User: The target is a tetratricopeptide repeat protein from Thiotrichaceae: MEISTEMIQLLSQVGYLACFNGDVENGQMIMESVEDNCNGQAAALVGVAIARIYAGQFKEAAIILKDKVLTVEPDNMTAKCFLGISYFENDDKEGARDLFNEIIEKGGEDDKTIASFYLAELSNTRAVV
The starting nanobody is: EVQLVESGGGTVQPGGSLRLSCEVSGTDFWILLMGWDRQAPGKQRELVATISLGGSTNYADSVKGRFAISRDKDKNTVYLEMNNLKPEDTAVYYCDVLGINFFPPRVSHSWGQGTQVTVSS

The two are predicted to dock like this:
């Protein structure tokens, strides 16, 4: 029997909070359980990837986003946004720039905001409004 | 709600040093990028330094080698060590934070009230 979307979201919250409060080991165990039990739900997998990013696990986050989310939802701009962050933090500046440029054109408001800040970081300049 | 409190500003003579601090408080908020901007009287606000979640740093050319940005993950605090200060460093310095709230996921971009740094002989 598949775990409900509400339960997956709750488990993701607990994993996030554990990682945020420094209990990385238990937070990671919870996020691994979410990943294994979400049955391909993109929102849950993006949540897992975000927790991986916060824990400094940038390669692991990129694998989830690229191989599990974007293969099913190739136009998921939020997944591309966090993939771009993962590439940036793993020193793949060209890959990050390509993704963020696409997001500036096609993404939602929050994704565009994130992308604009990272593009500024990549160009070593920042326009402050 | 995210709150930022800058401190550590003041008046120093040329060649002096200051350490700015920015404490970020709030629950359910992840910090992606932190940094410092500054605005001198009559000038546009400009980037000084940034530090990413993974520790990658960027600096304005005018401060490279003199300023160092760092963060304390346990305290959600970012620091700017300013050495060999020059009169052109006189400005209001603002802490700048880009992050994400947990639920619902939403981008958050916040600035502090600023702290005055004055370098004068």
């Amino acid at each position: 029997m598949e775990i409900s979307t509400e339960m997956i979201q709750l488990l993701s919250q607990v994993g996030y909070l554990a990682c945020f409060n420094g209990d990385v080991e238990n937070g990671q165990m919870i996020m691994e359980s979410v990943e294994d039990n979400c049955n391909g739900q993109a929102a849950a997998l993006v949540g897992v990837a975000i927790a991986r990013i916060y824990a400094g696990q940038f390669k692991e986050a990129a694998i989830i986003l690229k191989d599990k989310v974007l293969t099913v939802e190739p136009d998921n701009m939020t997944a591309k946004c966090f993939l771009g962050i993962s590439y940036f933090e793993n020193d793949d500046k060209e890959g990050a720039r390509d993704l963020f440029n696409e997001i500036i054109e096609k993404g939602g408001e929050d994704d565009k905001t994130i992308a604009s800040f990272y593009l500024a970081e990549l160009s070593n300049t920042r326009a402050v409004v | 709600e995210v709150q930022l409190v800058e401190s550590g500003g003041g008046t120093v003579q040329p060649g002096g040093s200051l350490r700015l601090s920015c404490e970020v408080s709030g629950t359910d908020f992840w910090i992606l990028l932190m940094g410092w901007d500054r605005q001198a009287p009559g000038k546009q606000r400009e980037l000084v330094a940034t530090i990413s979640l993974g520790g990658s740093t960027n600096y304005a050319d005018s401060v490279k080698g003199r300023f160092a940005i760092s963060r304390d993950k346990d305290k959600n605090t970012v620091y700017l060590e300013m050495n060999n200060l020059k009169p052109e460093d006189t400005a209001v310095y603002y802490c700048d934070v880009l992050g994400i709230n947990f639920f619902p996921p939403r981008v958050s971009h916040s600035w502090g009230q600023g702290t005055q740094v004055t370098v004068s002989s």
Where do they meet?

Expert: Mostly on the target's helices, where a hydrophobic surface including Tyr16, Phe20, Tyr54 and Phe117 is bordered by Glu89, Asp110 and Glu121. Every structure here is modelled, and every verdict on binding is a prediction drawn from those models. Numbering runs sequentially along each chain; edited residues are the nanobody's, and their contact partners are the target's.

User: What happens with isoleucine 31 to leucine, leucine 33 to methionine and glycine 55 to alanine?

Expert: Predicted affinity is lower. Met33 adds the target's Phe88 to its packing, but positions 31 and 55 lose their faint contacts, and the nanobody's Val107 loses its backbone hydrogen bond to Asp110. The start remains the working design.

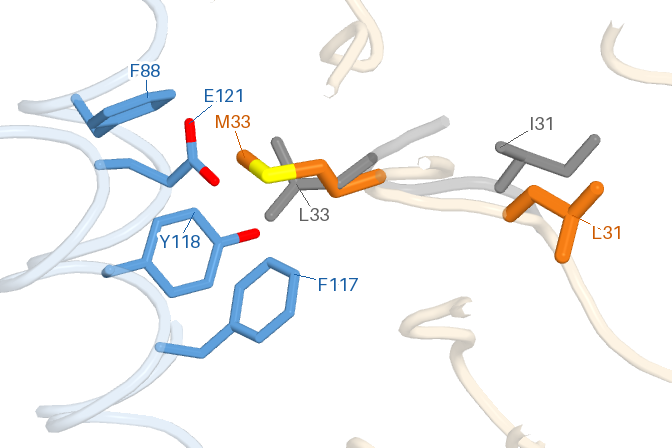
Leucine 33 to methionine and isoleucine 31 to leucine, with old side chains gray, new ones orange, and the target's Phe88, Phe117, Tyr118 and Glu121 blue. Only one of the repeated predictions is pictured each time, with dashes for its possible hydrogen bonds; the text counts only contacts that most of the models share.

User: And leucine 32 to threonine, serine 52 to aspartate, leucine 53 to phenylalanine and serine 56 to glycine?

Expert: These are expected to reduce affinity sharply, and the pose shifts. Ser52 hydrogen-bonds to the target's Glu89, whereas Asp52 sits near Glu121, probably repelling it. Phe53 loses leucine's grip on Ile53 and Tyr54.

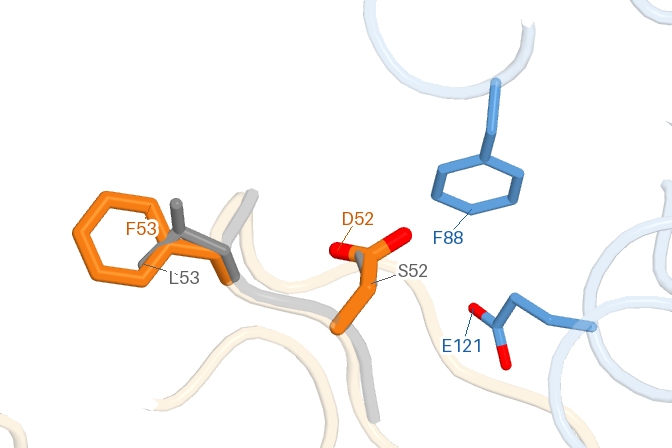
Leucine 53 to phenylalanine and serine 52 to aspartate near target Phe88 and Glu121, with the old binder overlaid on the new pose.

User: What about tryptophan 30 to asparagine, glycine 54 to aspartate, tyrosine 59 to arginine and histidine 109 to tyrosine?

Expert: Predicted affinity is far lower, with no reliable pose to interpret. In the working design, Gly54 bonds through its backbone to the target's Glu89, so an aspartate there may be unwelcome.

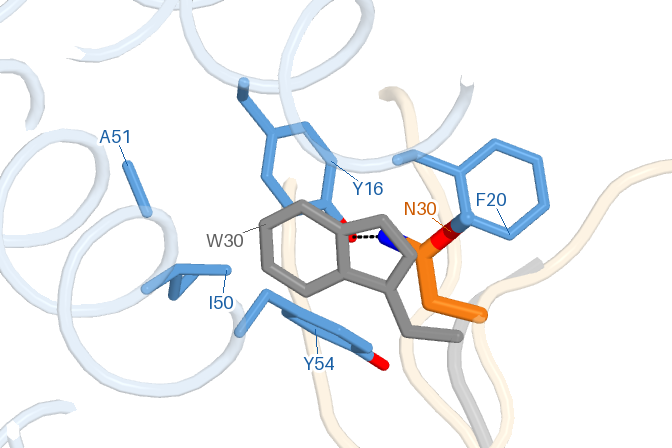
Tryptophan 30 to asparagine, with target Tyr16, Phe20 and Tyr54.

User: Leucine 98 to valine, isoleucine 100 to histidine and valine 107 to alanine?

Expert: Predicted affinity is about the same, so the working design stays. Val98 and His100 still pack against the target's Phe117 and Phe82, respectively, and Ala107 still reaches Asp110 and Ile114, suggesting some tolerance in CDR3.

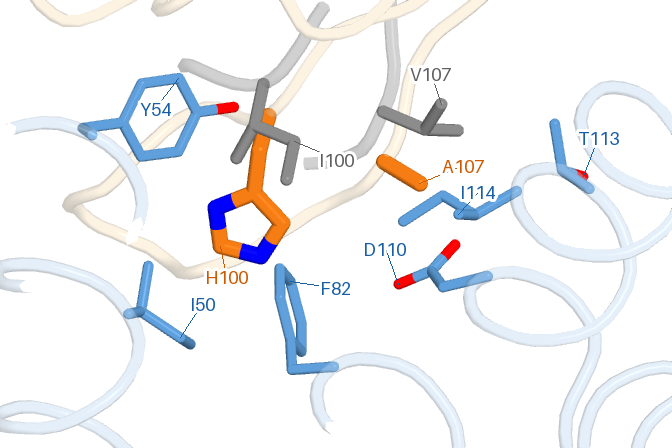
Valine 107 to alanine and isoleucine 100 to histidine, with target Phe82, Asp110 and Ile114.

User: How about tryptophan 30 to valine, serine 52 to threonine, aspartate 96 to glutamate and leucine 98 to serine?

Expert: A large drop in affinity is predicted, and the model cannot place the nanobody with confidence. The edits touch Asp96's salt bridge to the target's Arg126 and Leu98's packing on Phe117, but the cause is unresolved.

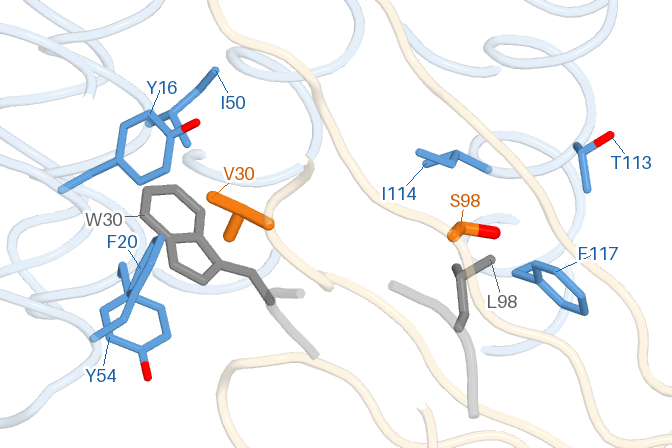
Tryptophan 30 to valine and leucine 98 to serine, with target Phe20, Tyr54 and Phe117.

User: Tryptophan 30 to tyrosine, isoleucine 31 to methionine and threonine 50 to isoleucine?

Expert: This mutant has lower predicted affinity and a shifted pose. Tyr30 covers less of the target than tryptophan, keeping only Phe20 and Tyr54. Ile50 lacks threonine's hydroxyl and cannot hydrogen-bond to Glu121, a loss that may outweigh Met31's new backbone bond to Tyr54.

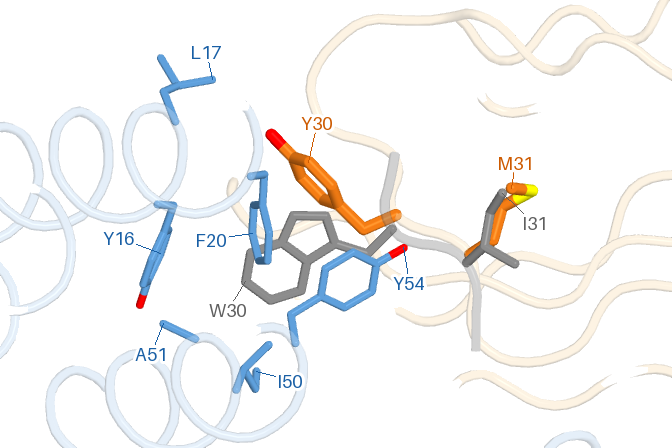
Tryptophan 30 to tyrosine and isoleucine 31 to methionine, with target Tyr16, Phe20 and Tyr54.

User: What about leucine 33 to isoleucine, serine 52 to threonine, serine 56 to arginine and valine 107 to alanine?

Expert: Together they are expected to enhance affinity, and this becomes the working design. Where serine only grazes the target's Phe88, Arg56 forms a salt bridge with Asp91 and hydrogen-bonds to the backbone of Phe88 and Glu89. Thr52 keeps the Glu89 bond and adds packing on Phe88 and Glu121. Ile33 and Ala107 preserve their contacts, so the gain plausibly comes from CDR2.

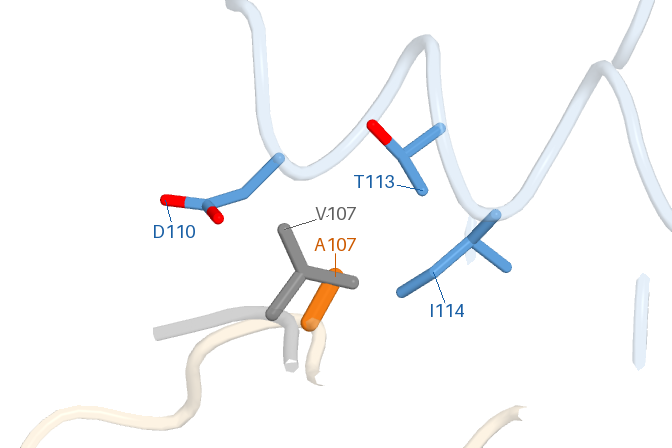
Valine 107 to alanine, with target Asp110, Thr113 and Ile114.

User: Isoleucine 33 to tyrosine, arginine 56 to phenylalanine and proline 105 to leucine?

Expert: Predicted affinity is lower. Phe56 lies against the same target residues as arginine but cannot make its salt bridge or hydrogen bonds. Tyr33 gains a bond to Glu121 while losing Tyr118, so the blame may be shared.

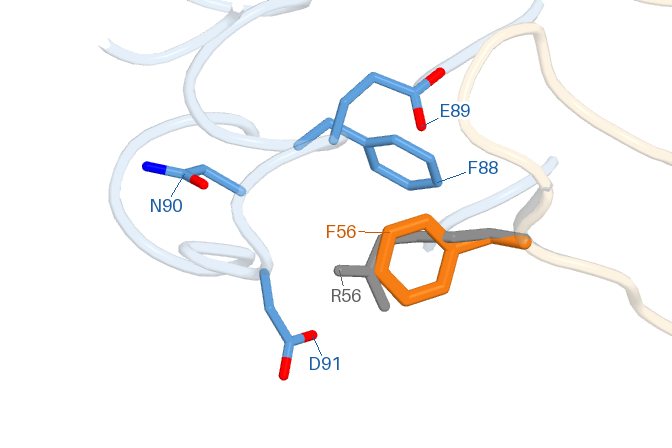
Arginine 56 to phenylalanine, with target Phe88, Glu89 and Asp91.

User: And aspartate 28 to serine, tryptophan 30 to glycine and proline 105 to leucine?

Expert: Predicted affinity is higher, and all three carry forward. Gly30 gives up tryptophan's broad packing but makes a backbone hydrogen bond to the target's Tyr54, while the nanobody's Leu32 gains Ile85 and Ile114. Perhaps glycine lets CDR1 settle closer. Ser28 just brushes Leu17, and Leu105 packs on Ile50 as proline does.

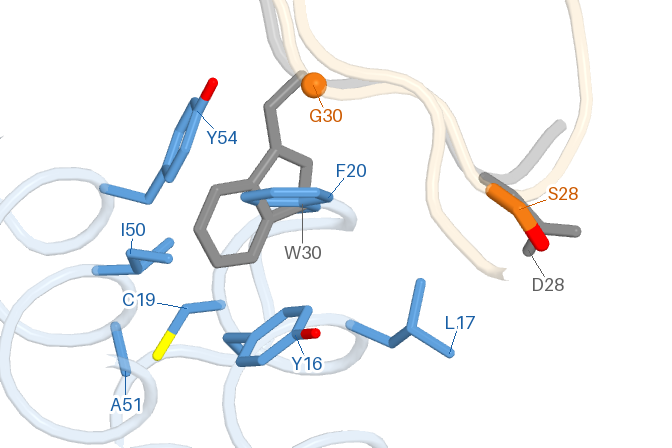
Tryptophan 30 to glycine and aspartate 28 to serine, with target Leu17, Phe20 and Tyr54.

User: Glycine 30 to alanine, leucine 53 to alanine and arginine 56 to glycine?

Expert: The combination is expected to reduce affinity. Ala30 trades the backbone bond to the target's Tyr54 for packing, Ala53 is too short to reach Ile53 and Tyr54, and Gly56 loses all of arginine's contacts.

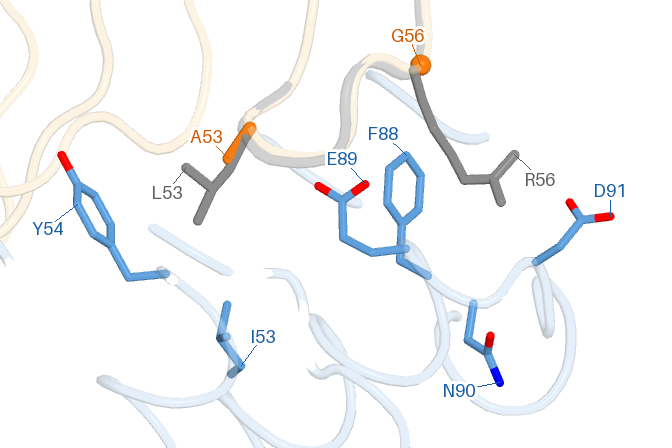
Arginine 56 to glycine and leucine 53 to alanine, with target Ile53, Tyr54, Glu89 and Asp91.

User: What of leucine 53 to proline, phenylalanine 103 to tryptophan and alanine 107 to valine?

Expert: Here predicted affinity is lower. Pro53 keeps the target's Tyr54 but loses Ile53 and the backbone bond to Glu89. The bulkier Trp103 leaves Gln13 for a patch around Gln9 and Ala43. Val107 matches alanine's contacts.

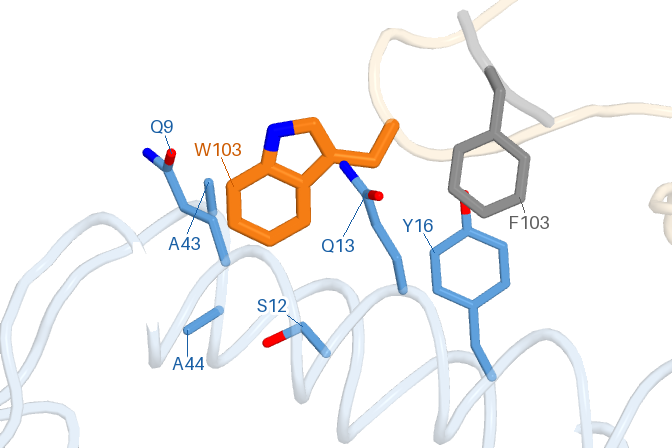
Phenylalanine 103 to tryptophan near target Gln9, Gln13 and Ala43, with the old binder overlaid on the new pose.

User: Phenylalanine 102 to tryptophan, phenylalanine 103 to leucine and arginine 106 to tyrosine?

Expert: Predicted affinity barely changes, and the edits are not kept. Trp102 leaves the target's Leu17 and Phe20 for a wider patch including Val46 and Ile50, Leu103 moves from Gln13 to Gln9, and Tyr106 loses the salt bridge to Asp110. Gains and losses may cancel.

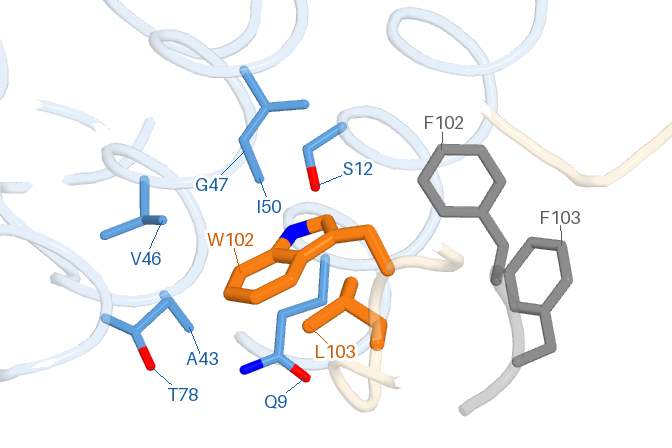
Phenylalanine 102 to tryptophan and phenylalanine 103 to leucine, with target Gln9, Val46 and Ile50.

User: Glycine 30 to asparagine, glycine 54 to leucine, tyrosine 59 to arginine and phenylalanine 102 to methionine?

Expert: Predicted affinity is much lower, even though Asn30 adds contacts. Leu54 loses the backbone bond to the target's Glu89, Arg59 loses one to Asn124, and Met102 lets go of Leu17 and Phe20.

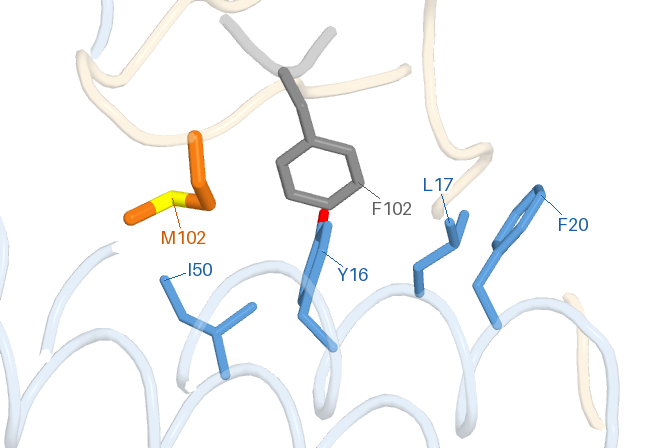
Phenylalanine 102 to methionine, with target Tyr16, Leu17, Phe20 and Ile50.

User: Arginine 56 to serine, phenylalanine 103 to tyrosine and arginine 106 to lysine?

Expert: Predicted affinity holds roughly steady, and the working design stands. Tyr103 stays on the target's Gln13, but the salt bridges to Asp91 and Asp110 vanish. The nanobody's Asp96 regains one with Arg126, which may compensate; either way, Arg56 appears dispensable here.

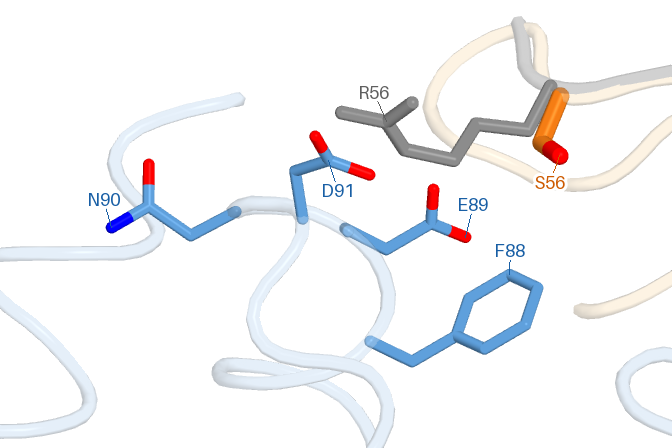
Arginine 56 to serine, with target Phe88, Glu89 and Asp91.

User: How about glycine 99 to serine, phenylalanine 102 to alanine and arginine 106 to asparagine?

Expert: This mutant is expected to enhance affinity and becomes the working design. Ala102 retains the target's Tyr16 and Leu17 and adds backbone hydrogen bonds to Gln13 and Tyr16, while the nanobody's Ile100 takes over Phe20. The smaller side chain may let the loop approach more closely. Ser99 makes no lasting contact, and Asn106 gives up the Asp110 salt bridge.

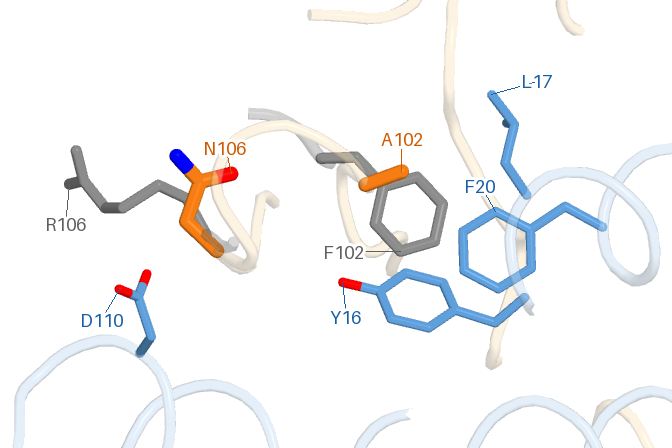
Phenylalanine 102 to alanine and arginine 106 to asparagine, with target Tyr16, Leu17, Phe20 and Asp110.

User: Glycine 30 to alanine, glycine 54 to threonine, phenylalanine 103 to tryptophan and histidine 109 to phenylalanine?

Expert: Expect greatly reduced affinity. Nanobody positions 30 and 31 lose their backbone bonds to the target's Tyr54, and Trp103 abandons Gln13, Val14 and Leu17. Phe109 keeps Phe117 and Thr54 adds contacts, so the contacts do not implicate those two.

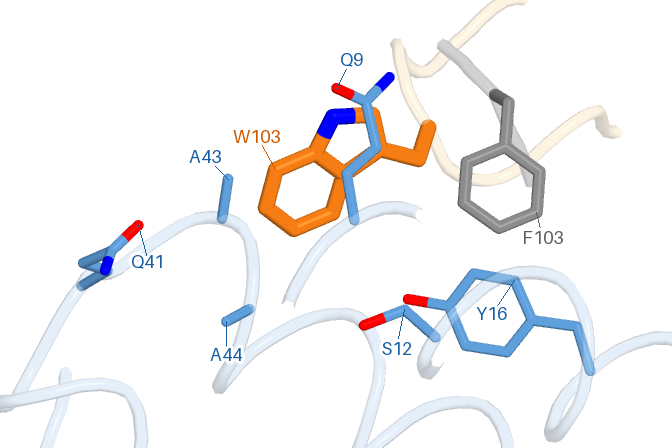
Phenylalanine 103 to tryptophan near target Gln9, Ala43 and Ala44, with the old binder overlaid on the new pose.

User: Leucine 98 to phenylalanine, alanine 102 to glycine and phenylalanine 103 to tyrosine?

Expert: Predicted affinity is lower. Phe98 extends its packing from the target's Phe117 to Thr113 and Ile114, but Gly102 loses alanine's backbone bonds and most of its packing, and Tyr103 retains only Gln13.

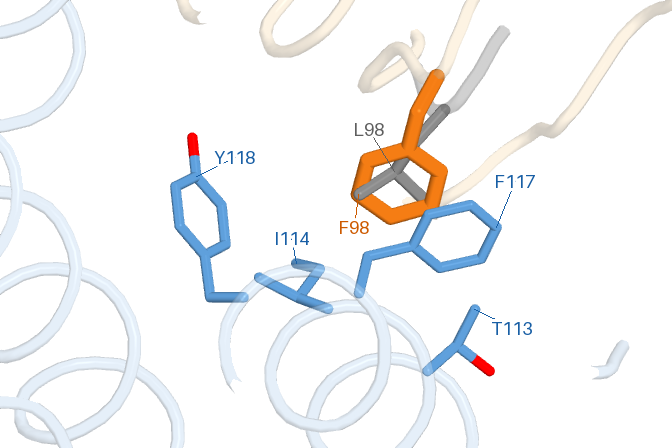
Leucine 98 to phenylalanine, with target Thr113, Ile114 and Phe117.

User: Which design is best overall?

Expert: The working design that introduces Ala102, with a confidently modelled interface and far higher predicted affinity than the start: EVQLVESGGGTVQPGGSLRLSCEVSGTSFGILIMGWDRQAPGKQRELVATITLGGRTNYADSVKGRFAISRDKDKNTVYLEMNNLKPEDTAVYYCDVLSINAFPLNASHSWGQGTQVTVSS

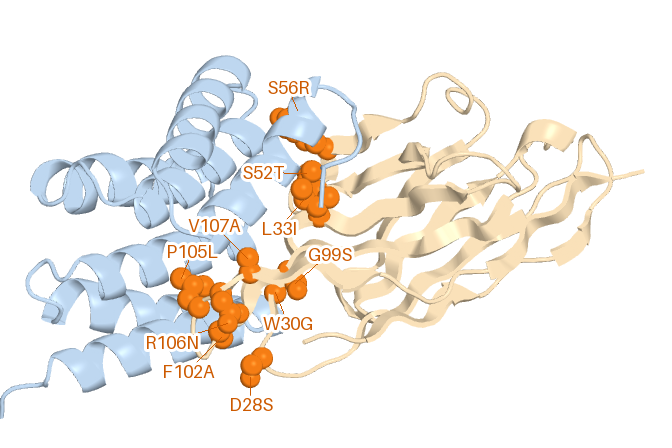
The final complex, with the target pale blue, the binder pale orange and side chains that differ from the start as orange spheres.

User: What does this target want from a binder?

Expert: The predictions favor small residues where the nanobody's backbone meets the target: Gly30 at Tyr54, Gly54 at Glu89, and Ala102 at Gln13 and Tyr16. They favor hydrophobic side chains at nanobody positions 32, 33, 53, 98, 100 and 103 to cover the helices, and hydroxyls at 50 and 52 to bond with the target's Glu121 and Glu89. The nanobody's Asp37 pairs with Arg126, and its Arg56 suits Asp91 without being essential.

They disfavor acidic residues facing those glutamates, replacing the nanobody's Leu53 or Gly54, and tryptophan at 103. Since every mutant combines edits, these preferences are inferences, and extra contacts alone do not ensure higher predicted affinity.